# Nanobody variants against a Bacteroidia HMA domain-containing protein

A phenylalanine on a helix, flanked by polar side chains and a neighbouring strand, marks this site on an HMA domain-containing protein from Bacteroidia. The binder is a nanobody, and each chain is numbered sequentially as shown. All structures and effects on binding are computed, not measured.

Target sequence: MKKIITLFAVIALSTGIGFAQKQQKKEKKQEVIEFTLNEEICQNCKRKIDNNIAFEKGVTGITYGKDGSTVQIRYRTDRTDPEKLQLAFEKVKLEVVEAKPIEQPAKKK

Starting nanobody: QLQLVESGGGLVQAGGSMRLSCAASRNIINFSFGWHRQAPGKQRELVAKITGTVPDYADSVKGRFTISRDNTKNTVYLQMNSLKVEDTAVYYCAAFSLLDREVYWGQGTQVTVSS

Predicted complex (target, then binder):
Amino acid sequence: MKKIITLFAVIALSTGIGFAQKQQKKEKKQEVIEFTLNEEICQNCKRKIDNNIAFEKGVTGITYGKDGSTVQIRYRTDRTDPEKLQLAFEKVKLEVVEAKPIEQPAKKK
Amino acid sequence: QLQLVESGGGLVQAGGSMRLSCAASRNIINFSFGWHRQAPGKQRELVAKITGTVPDYADSVKGRFTISRDNTKNTVYLQMNSLKVEDTAVYYCAAFSLLDREVYWGQGTQVTVSS
């Protein structure tokens, strides 16, 4: 055993010391929830949402609806869910009156 | 697409200071930024964010941490002073594009504060 691993007790060495974290990669599913707010989303509201919700855990995108009262949040389902996202809106004083899942086939290719 | 690379982490004694950098792969003028951290066994939390030139901080770091940005260098910074053992975490840079409205994350840099 000359490989240097002259070692003594750490033999699991050559085998054992793979500290490279070769973690199993899982596909990260994303979904979109559409929130309707109780008031029109003005520019100040968009600024509040952009500044606070964009960095909420799991959020990957924010799109405002053309009707002026809805916002779609794209998120990772392994990091958050619509209930947590609604709570984040309420923490910044934006009241959600309806939450509707938006069907998004896996289209990011 | 935007790539973010954090650097500047390492080991530091409690009470010490450290500055993290987040280098972006392109011009950052249309982005806002946040620094997040995740301590072992805890959920990731927002520590500081900067929108345009206006910073905001979590209560746990107010007065000790300063976020800043340098658009000419496409880099965002987190200056951390008066570090405590509980600041030990992996720190992540995140960006939100005001144009395409996507969120981008860096790989993280470890900060370890020893007592």

The phenylalanine is target F55, which initially meets binder H36, A94 and F96. Target D50, N51, N52 and A54 share its helix, and the strand runs from T60 to Y64. Each design makes swaps in the parent sequence, meaning the best nanobody so far.

Design 1. The T51N/A95W/E102A/V103Y variant is predicted to bind less strongly than the parent sequence. No reliable pose emerges. E102A removes a salt bridge to target R74, and V103Y puts a large ring where valine fits against target A54, V59 and T60. Either could hurt, but the four swaps cannot be separated.

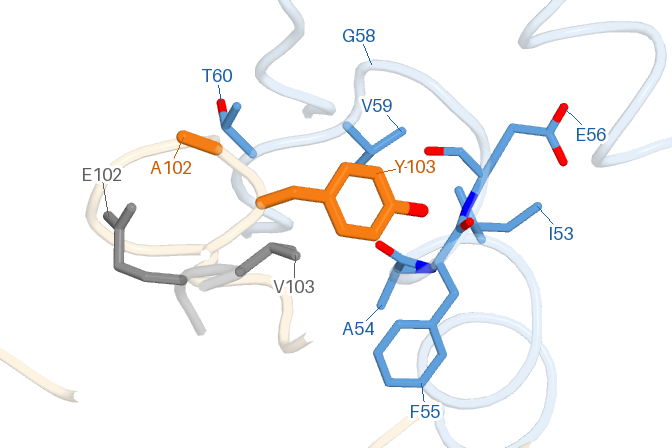
V103Y and E102A overlaid on the parent pose near target A54, V59 and T60, with old side chains gray, new ones orange and target residues blue. In every panel, a dashed line is a polar contact in that particular model; the text follows the consensus of the predictions, so the two can differ.

Design 2. For K49E/A94E, predicted binding deteriorates. In the parent, CDR2 residue K49 hydrogen-bonds to target N52 and the backbone of N51, while binder A94 rests against target F55. The variant cannot be placed with confidence. Glutamate cannot donate those hydrogen bonds, and a charge beside the aromatic ring is probably costly.

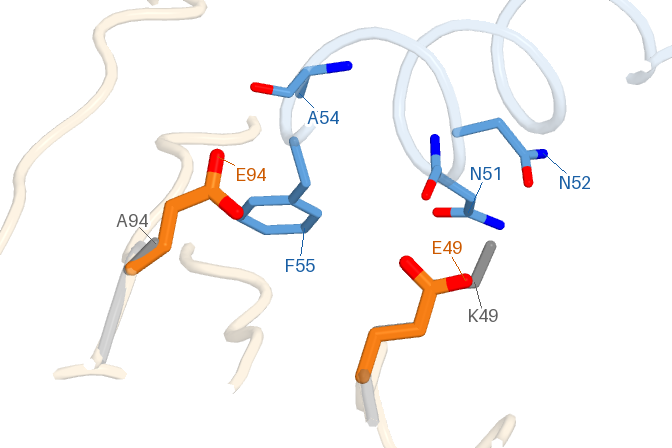
K49E and A94E overlaid on the parent pose, with target N51, N52 and F55.

Design 3. Built from the parent sequence, F96Y/R101K is the weaker binder in the prediction. Binder F96 nestles among target D50, A54, F55 and I62, and binder R101 forms a salt bridge with that D50. The new geometry is uncertain, but even an added hydroxyl or a shorter cation may disturb this part of CDR3.

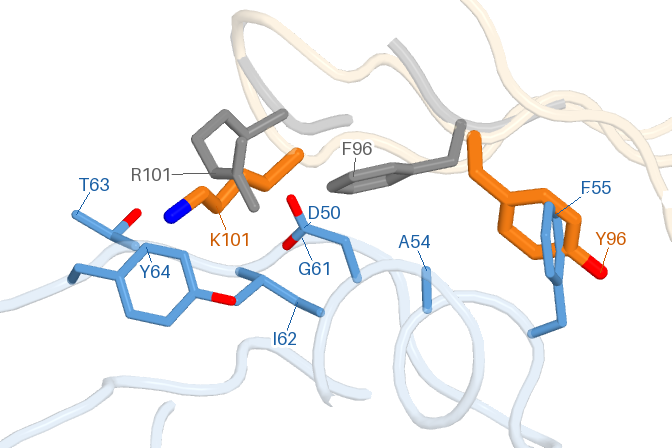
F96Y and R101K laid onto the parent pose beside target D50, F55 and I62.

Design 4. The F96W/R101V/E102Y/V103N variant is expected to bind less strongly than the parent. It has no dependable pose. The swaps remove the charges that pair with target D50 and R74, enlarge the ring at binder position 96 and make position 103 polar, so several causes are plausible.

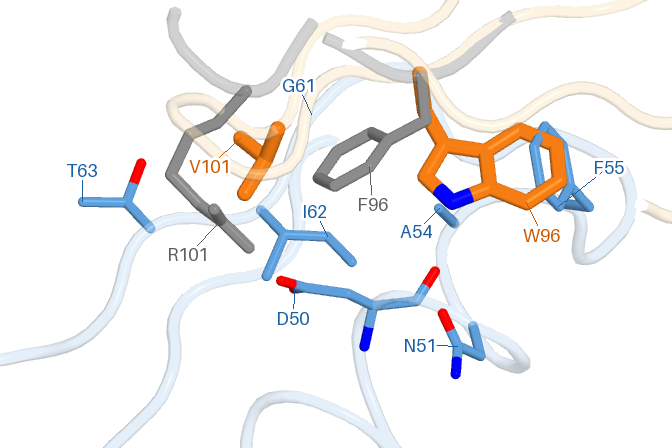
F96W and R101V superposed on the parent pose near target D50, A54 and I62.

Design 5. For G34V/L98H, predicted binding improves greatly, and this becomes the parent sequence. In CDR1, glycine hardly reaches target F55, whereas valine lies against it. Binder V103 also gains contact with the ring, while binder H36 loses its hold there and K49 loses its bond to the target N51 backbone. Histidine, like leucine, only grazes target D50. Better nonpolar cover for F55 is the likely reason, though neither swap is tested alone.

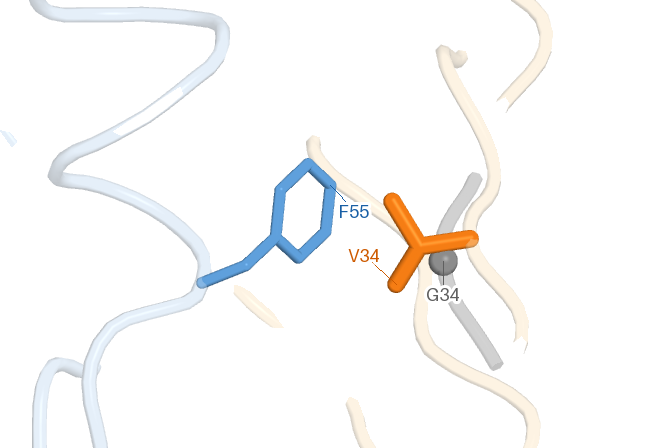
G34V beside target F55.

Design 6. Made from this new parent, T51H/F96L/R101G/V103T is modelled as much the weaker binder. Its placement is unresolved. Glycine gives up the arginine's salt bridge to target D50 and its contact with target Y64, and may loosen the backbone pairing with target I62. Leucine and threonine probably weaken the nonpolar packing nearby.

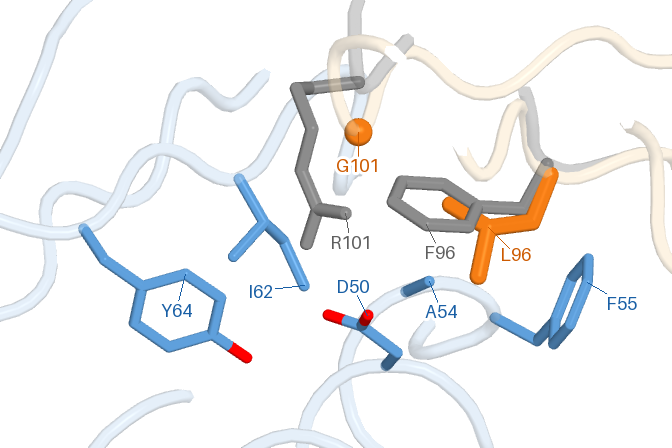
F96L and R101G overlaid on the parent pose, with target D50, I62 and Y64.

Design 7. The F96L/R101Y variant is predicted to bind far less strongly than the parent sequence. No trustworthy pose shows the new contacts. Tyrosine keeps bulk at binder position 101 but lacks the charge that complements target D50, and leucine may cover target A54, F55 and I62 less well than phenylalanine.

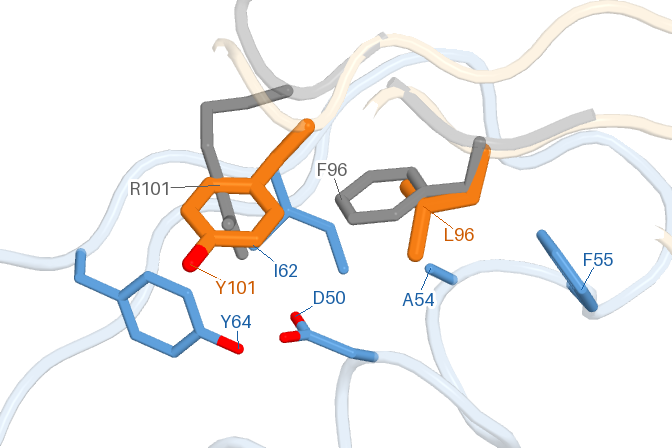
R101Y and F96L near target D50, F55, I62 and Y64.

Design 8. For H98W/V103K, computed binding deteriorates sharply. Binder H98 makes little contact in the parent, but V103 sits among target A54, F55, V59 and T60 and pairs its backbone with T60. A charge in that largely nonpolar spot is the likelier problem, although the variant has no settled pose to confirm it.

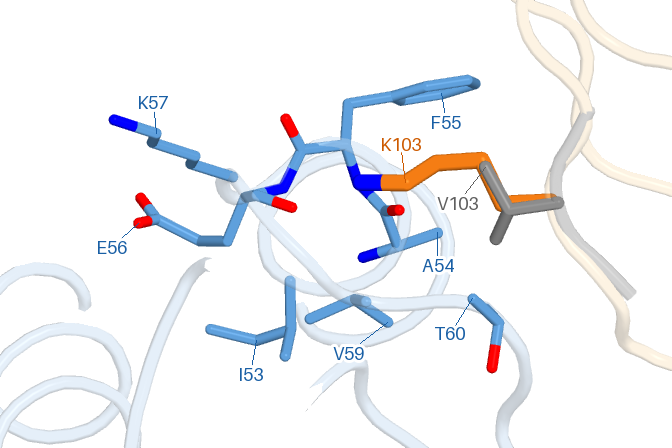
V103K laid onto the parent pose among target A54, F55, V59 and T60.

Design 9. Set against the parent, F96L/V103G is by far the weaker binder in the prediction. The nanobody adopts a different pose. Binder L96 keeps only target F55 as a partner, and G103 loses the pairing with target T60, merely brushing target N51. The original side chains may together hold CDR3 in register.

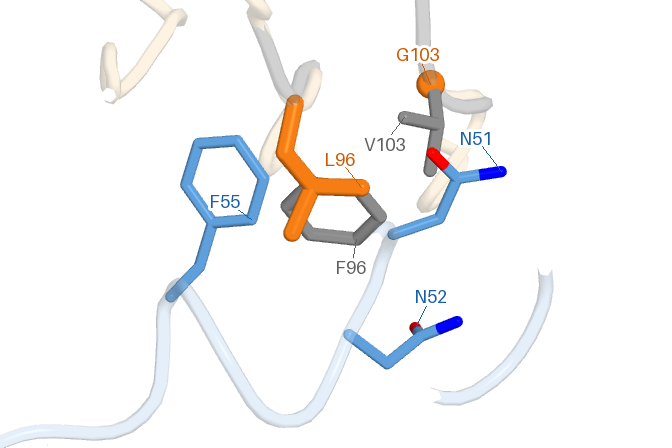
F96L and V103G near target N51, N52 and F55, with the parent laid onto the new pose.

Design 10. The S32F/F96W variant is expected to bind much less strongly than the parent. Binder S32 lies just within reach of target N51 and F55, and binder F96 already fits against the same helix. Enlarging both may crowd it, and no convincing pose is found.

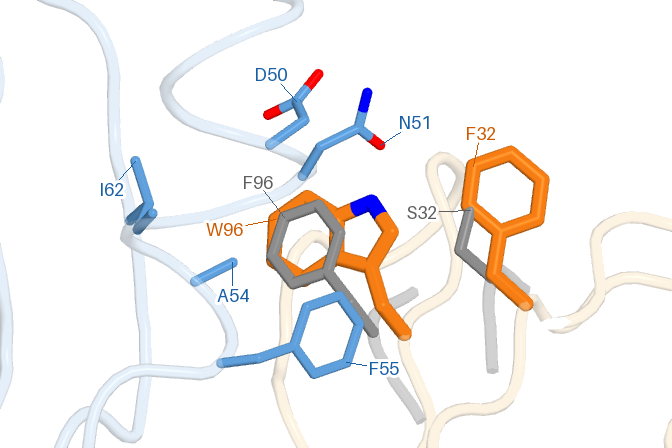
F96W and S32F beside target D50, N51, A54 and F55.

Design 11. For S32K/V34G/T51S/H98L, modelled binding deteriorates. Binder K32 and S51 both hydrogen-bond to target N51, and binder K32 and H36 touch target F55. However, the swaps of design 5 are undone, and binder positions 34 and 103 no longer press on that ring. The added contacts apparently fail to compensate.

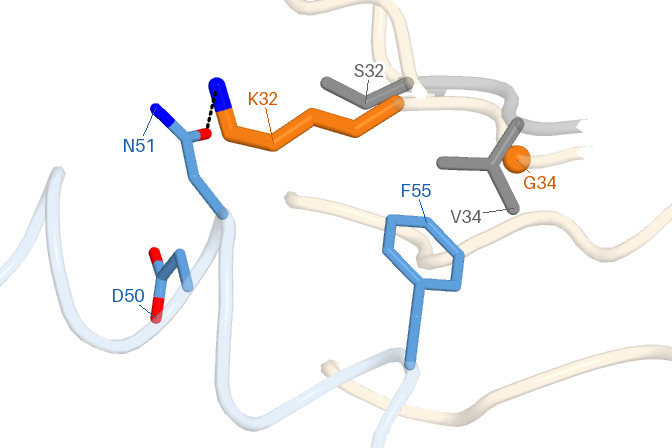
S32K and V34G with target D50, N51 and F55.

Design 12. Derived from the same parent, T51S/E102D is the stronger binder in the prediction and is carried forward. Binder E102 only skims target T60, G61 and R74 in the parent, whereas D102 forms a salt bridge with R74. Binder position 51 stays in slight contact with target N51. The shorter acid may place its charge better, though the serine could also contribute.

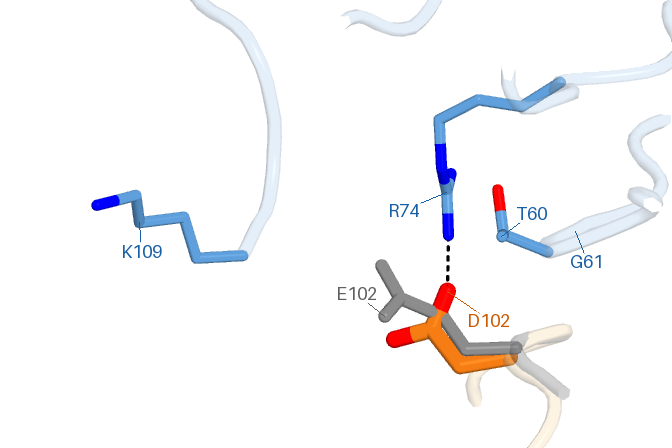
E102D near target T60, G61, R74 and K109.

Design 13. The V34G/A94M variant is predicted to bind far less strongly than the parent sequence. Binder V34 and A94 both rest on target F55, and the swaps remove one side chain while lengthening the other. Without a reliable pose, it is unclear whether methionine fills the vacated space.

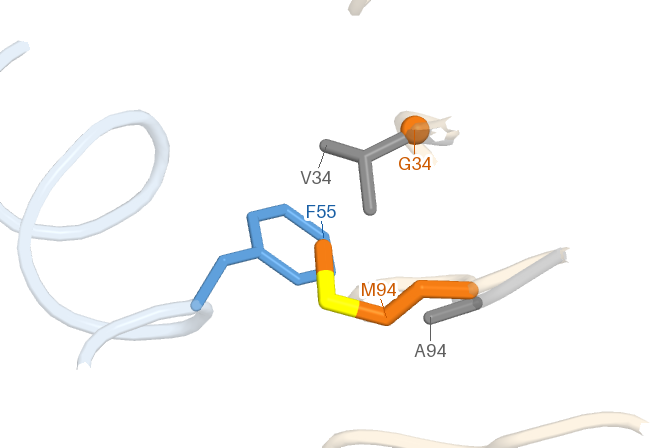
A94M and V34G overlaid on the parent pose at target F55.

Design 14. For V34G/T53S/A94M/L99N, predicted binding improves greatly, making this the parent sequence. Binder M94 and framework L46 lie against target F55, while G34 scarcely meets it. Binder F96 and V103 leave the ring, and V103 also leaves target A54. Binder Q43 gains a hydrogen bond to target K57, and K49 regains its bond to the target N51 backbone. Only T53S/L99N distinguishes this from design 13, so that pair makes the difference here. Neither position contacts the target steadily, and the contacts do not explain their effect.

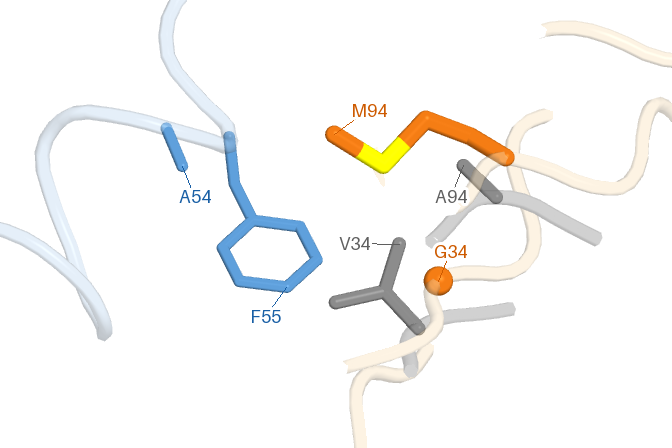
A94M and V34G beside target A54 and F55.

Design 15. Built on that parent, S32G/D102E is computed to be much the weaker binder. Its pose is uncertain. Binder S32 now lies against target F55, and glycine removes that side chain. Glutamate may fit target R74 less well than aspartate, although it does form the salt bridge in the starting nanobody.

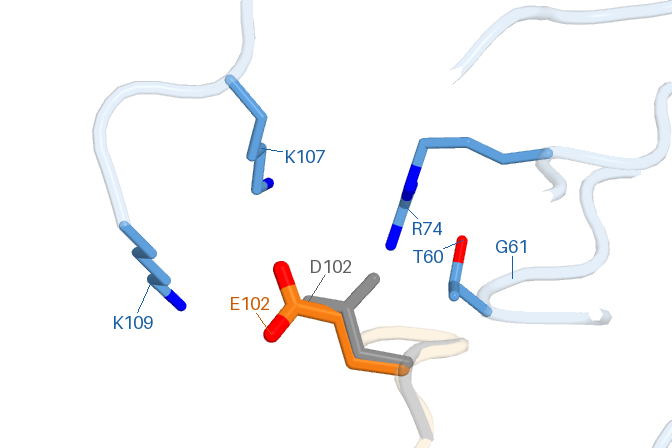
D102E superposed on the parent pose near target T60, G61 and R74.

Design 16. The K49L/V103E variant is expected to bind far less strongly than the parent. It cannot be positioned reliably. Leucine cannot replace the lysine's hydrogen bonds to target N51 and N52, and glutamate brings a charge where valine rests on target T60.

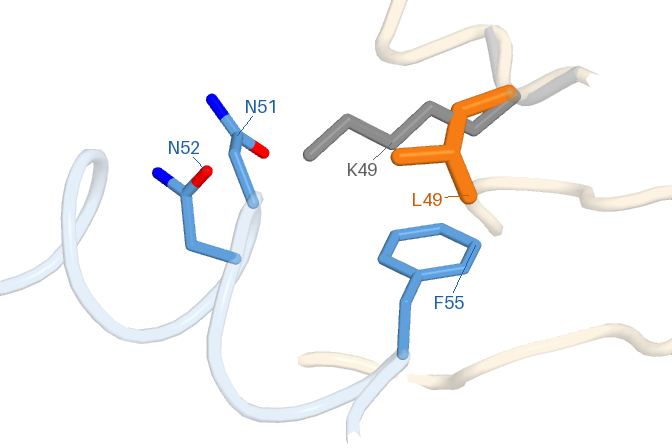
K49L laid onto the parent pose beside target N51, N52 and F55.

Design 17. For S32G/S53T/D56S/D102E, predicted binding falls steeply. Again no clear pose emerges. Binder S53 and D56 have no lasting target contact, so the swaps shared with design 15, which alter partners of target F55 and R74, may be enough to account for the loss.

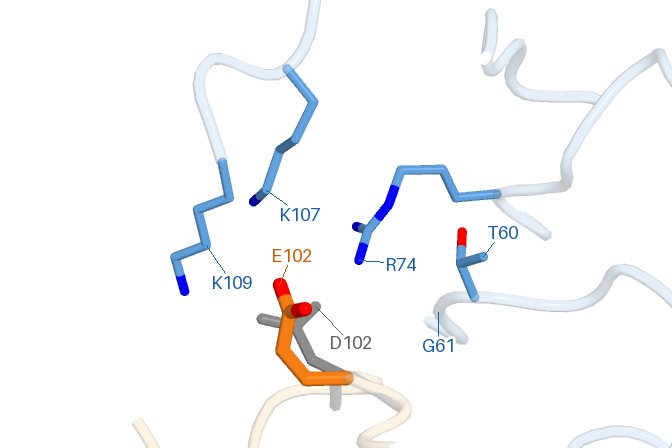
D102E overlaid on the parent pose, with target R74, K107 and K109.

Design 18. Compared with the parent sequence, G34F/S51Y is modelled as a far weaker binder. Binder G34 sits at the edge of target F55, and binder S51 hydrogen-bonds to target N51. Two aromatic rings probably overfill the space against the helix, though the variant's contacts are undetermined.

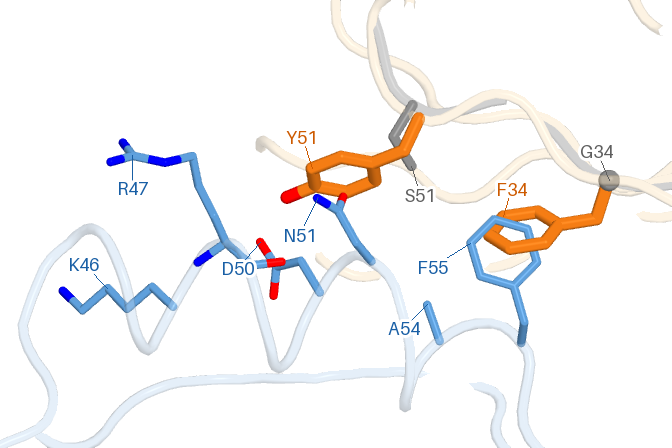
S51Y and G34F laid onto the parent pose near target D50, N51 and F55.

The best overall is design 14, which has a confidently modelled interface and is predicted to bind far more strongly than the start. It carries T51S/T53S/A94M/L98H/L99N/E102D, with position 34 back at glycine.

Final nanobody: QLQLVESGGGLVQAGGSMRLSCAASRNIINFSFGWHRQAPGKQRELVAKISGSVPDYADSVKGRFTISRDNTKNTVYLQMNSLKVEDTAVYYCMAFSHNDRDVYWGQGTQVTVSS

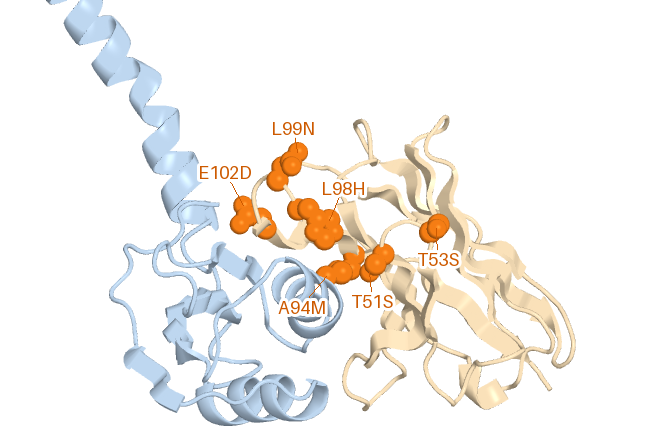
The final complex, with the target pale blue, the binder pale orange and side chains that differ from the start as orange spheres.

The predictions favor a binder that covers target F55 with fitted nonpolar side chains. Binder V34 with A94 does this, as does G34 with M94 and L46, but the latter arrangement is favored only alongside S53 and N99. In CDR3, they favor phenylalanine at 96 against target A54 and I62, and valine at 103, with the backbones of binder 101 and 103 paired to the target strand.

Around this core, the preferred partners are polar: binder R101 and H98 for target D50, binder D102 for target R74, and binder K49 with a small hydroxyl side chain at 51 for the target's asparagines. The predictions disfavor replacing binder F96, R101 or V103, adding charge at 94, losing the lysine at 49, and placing aromatic rings at 32, 34 or 51. All of these preferences are inferred from combined swaps, so each may depend on its neighbours.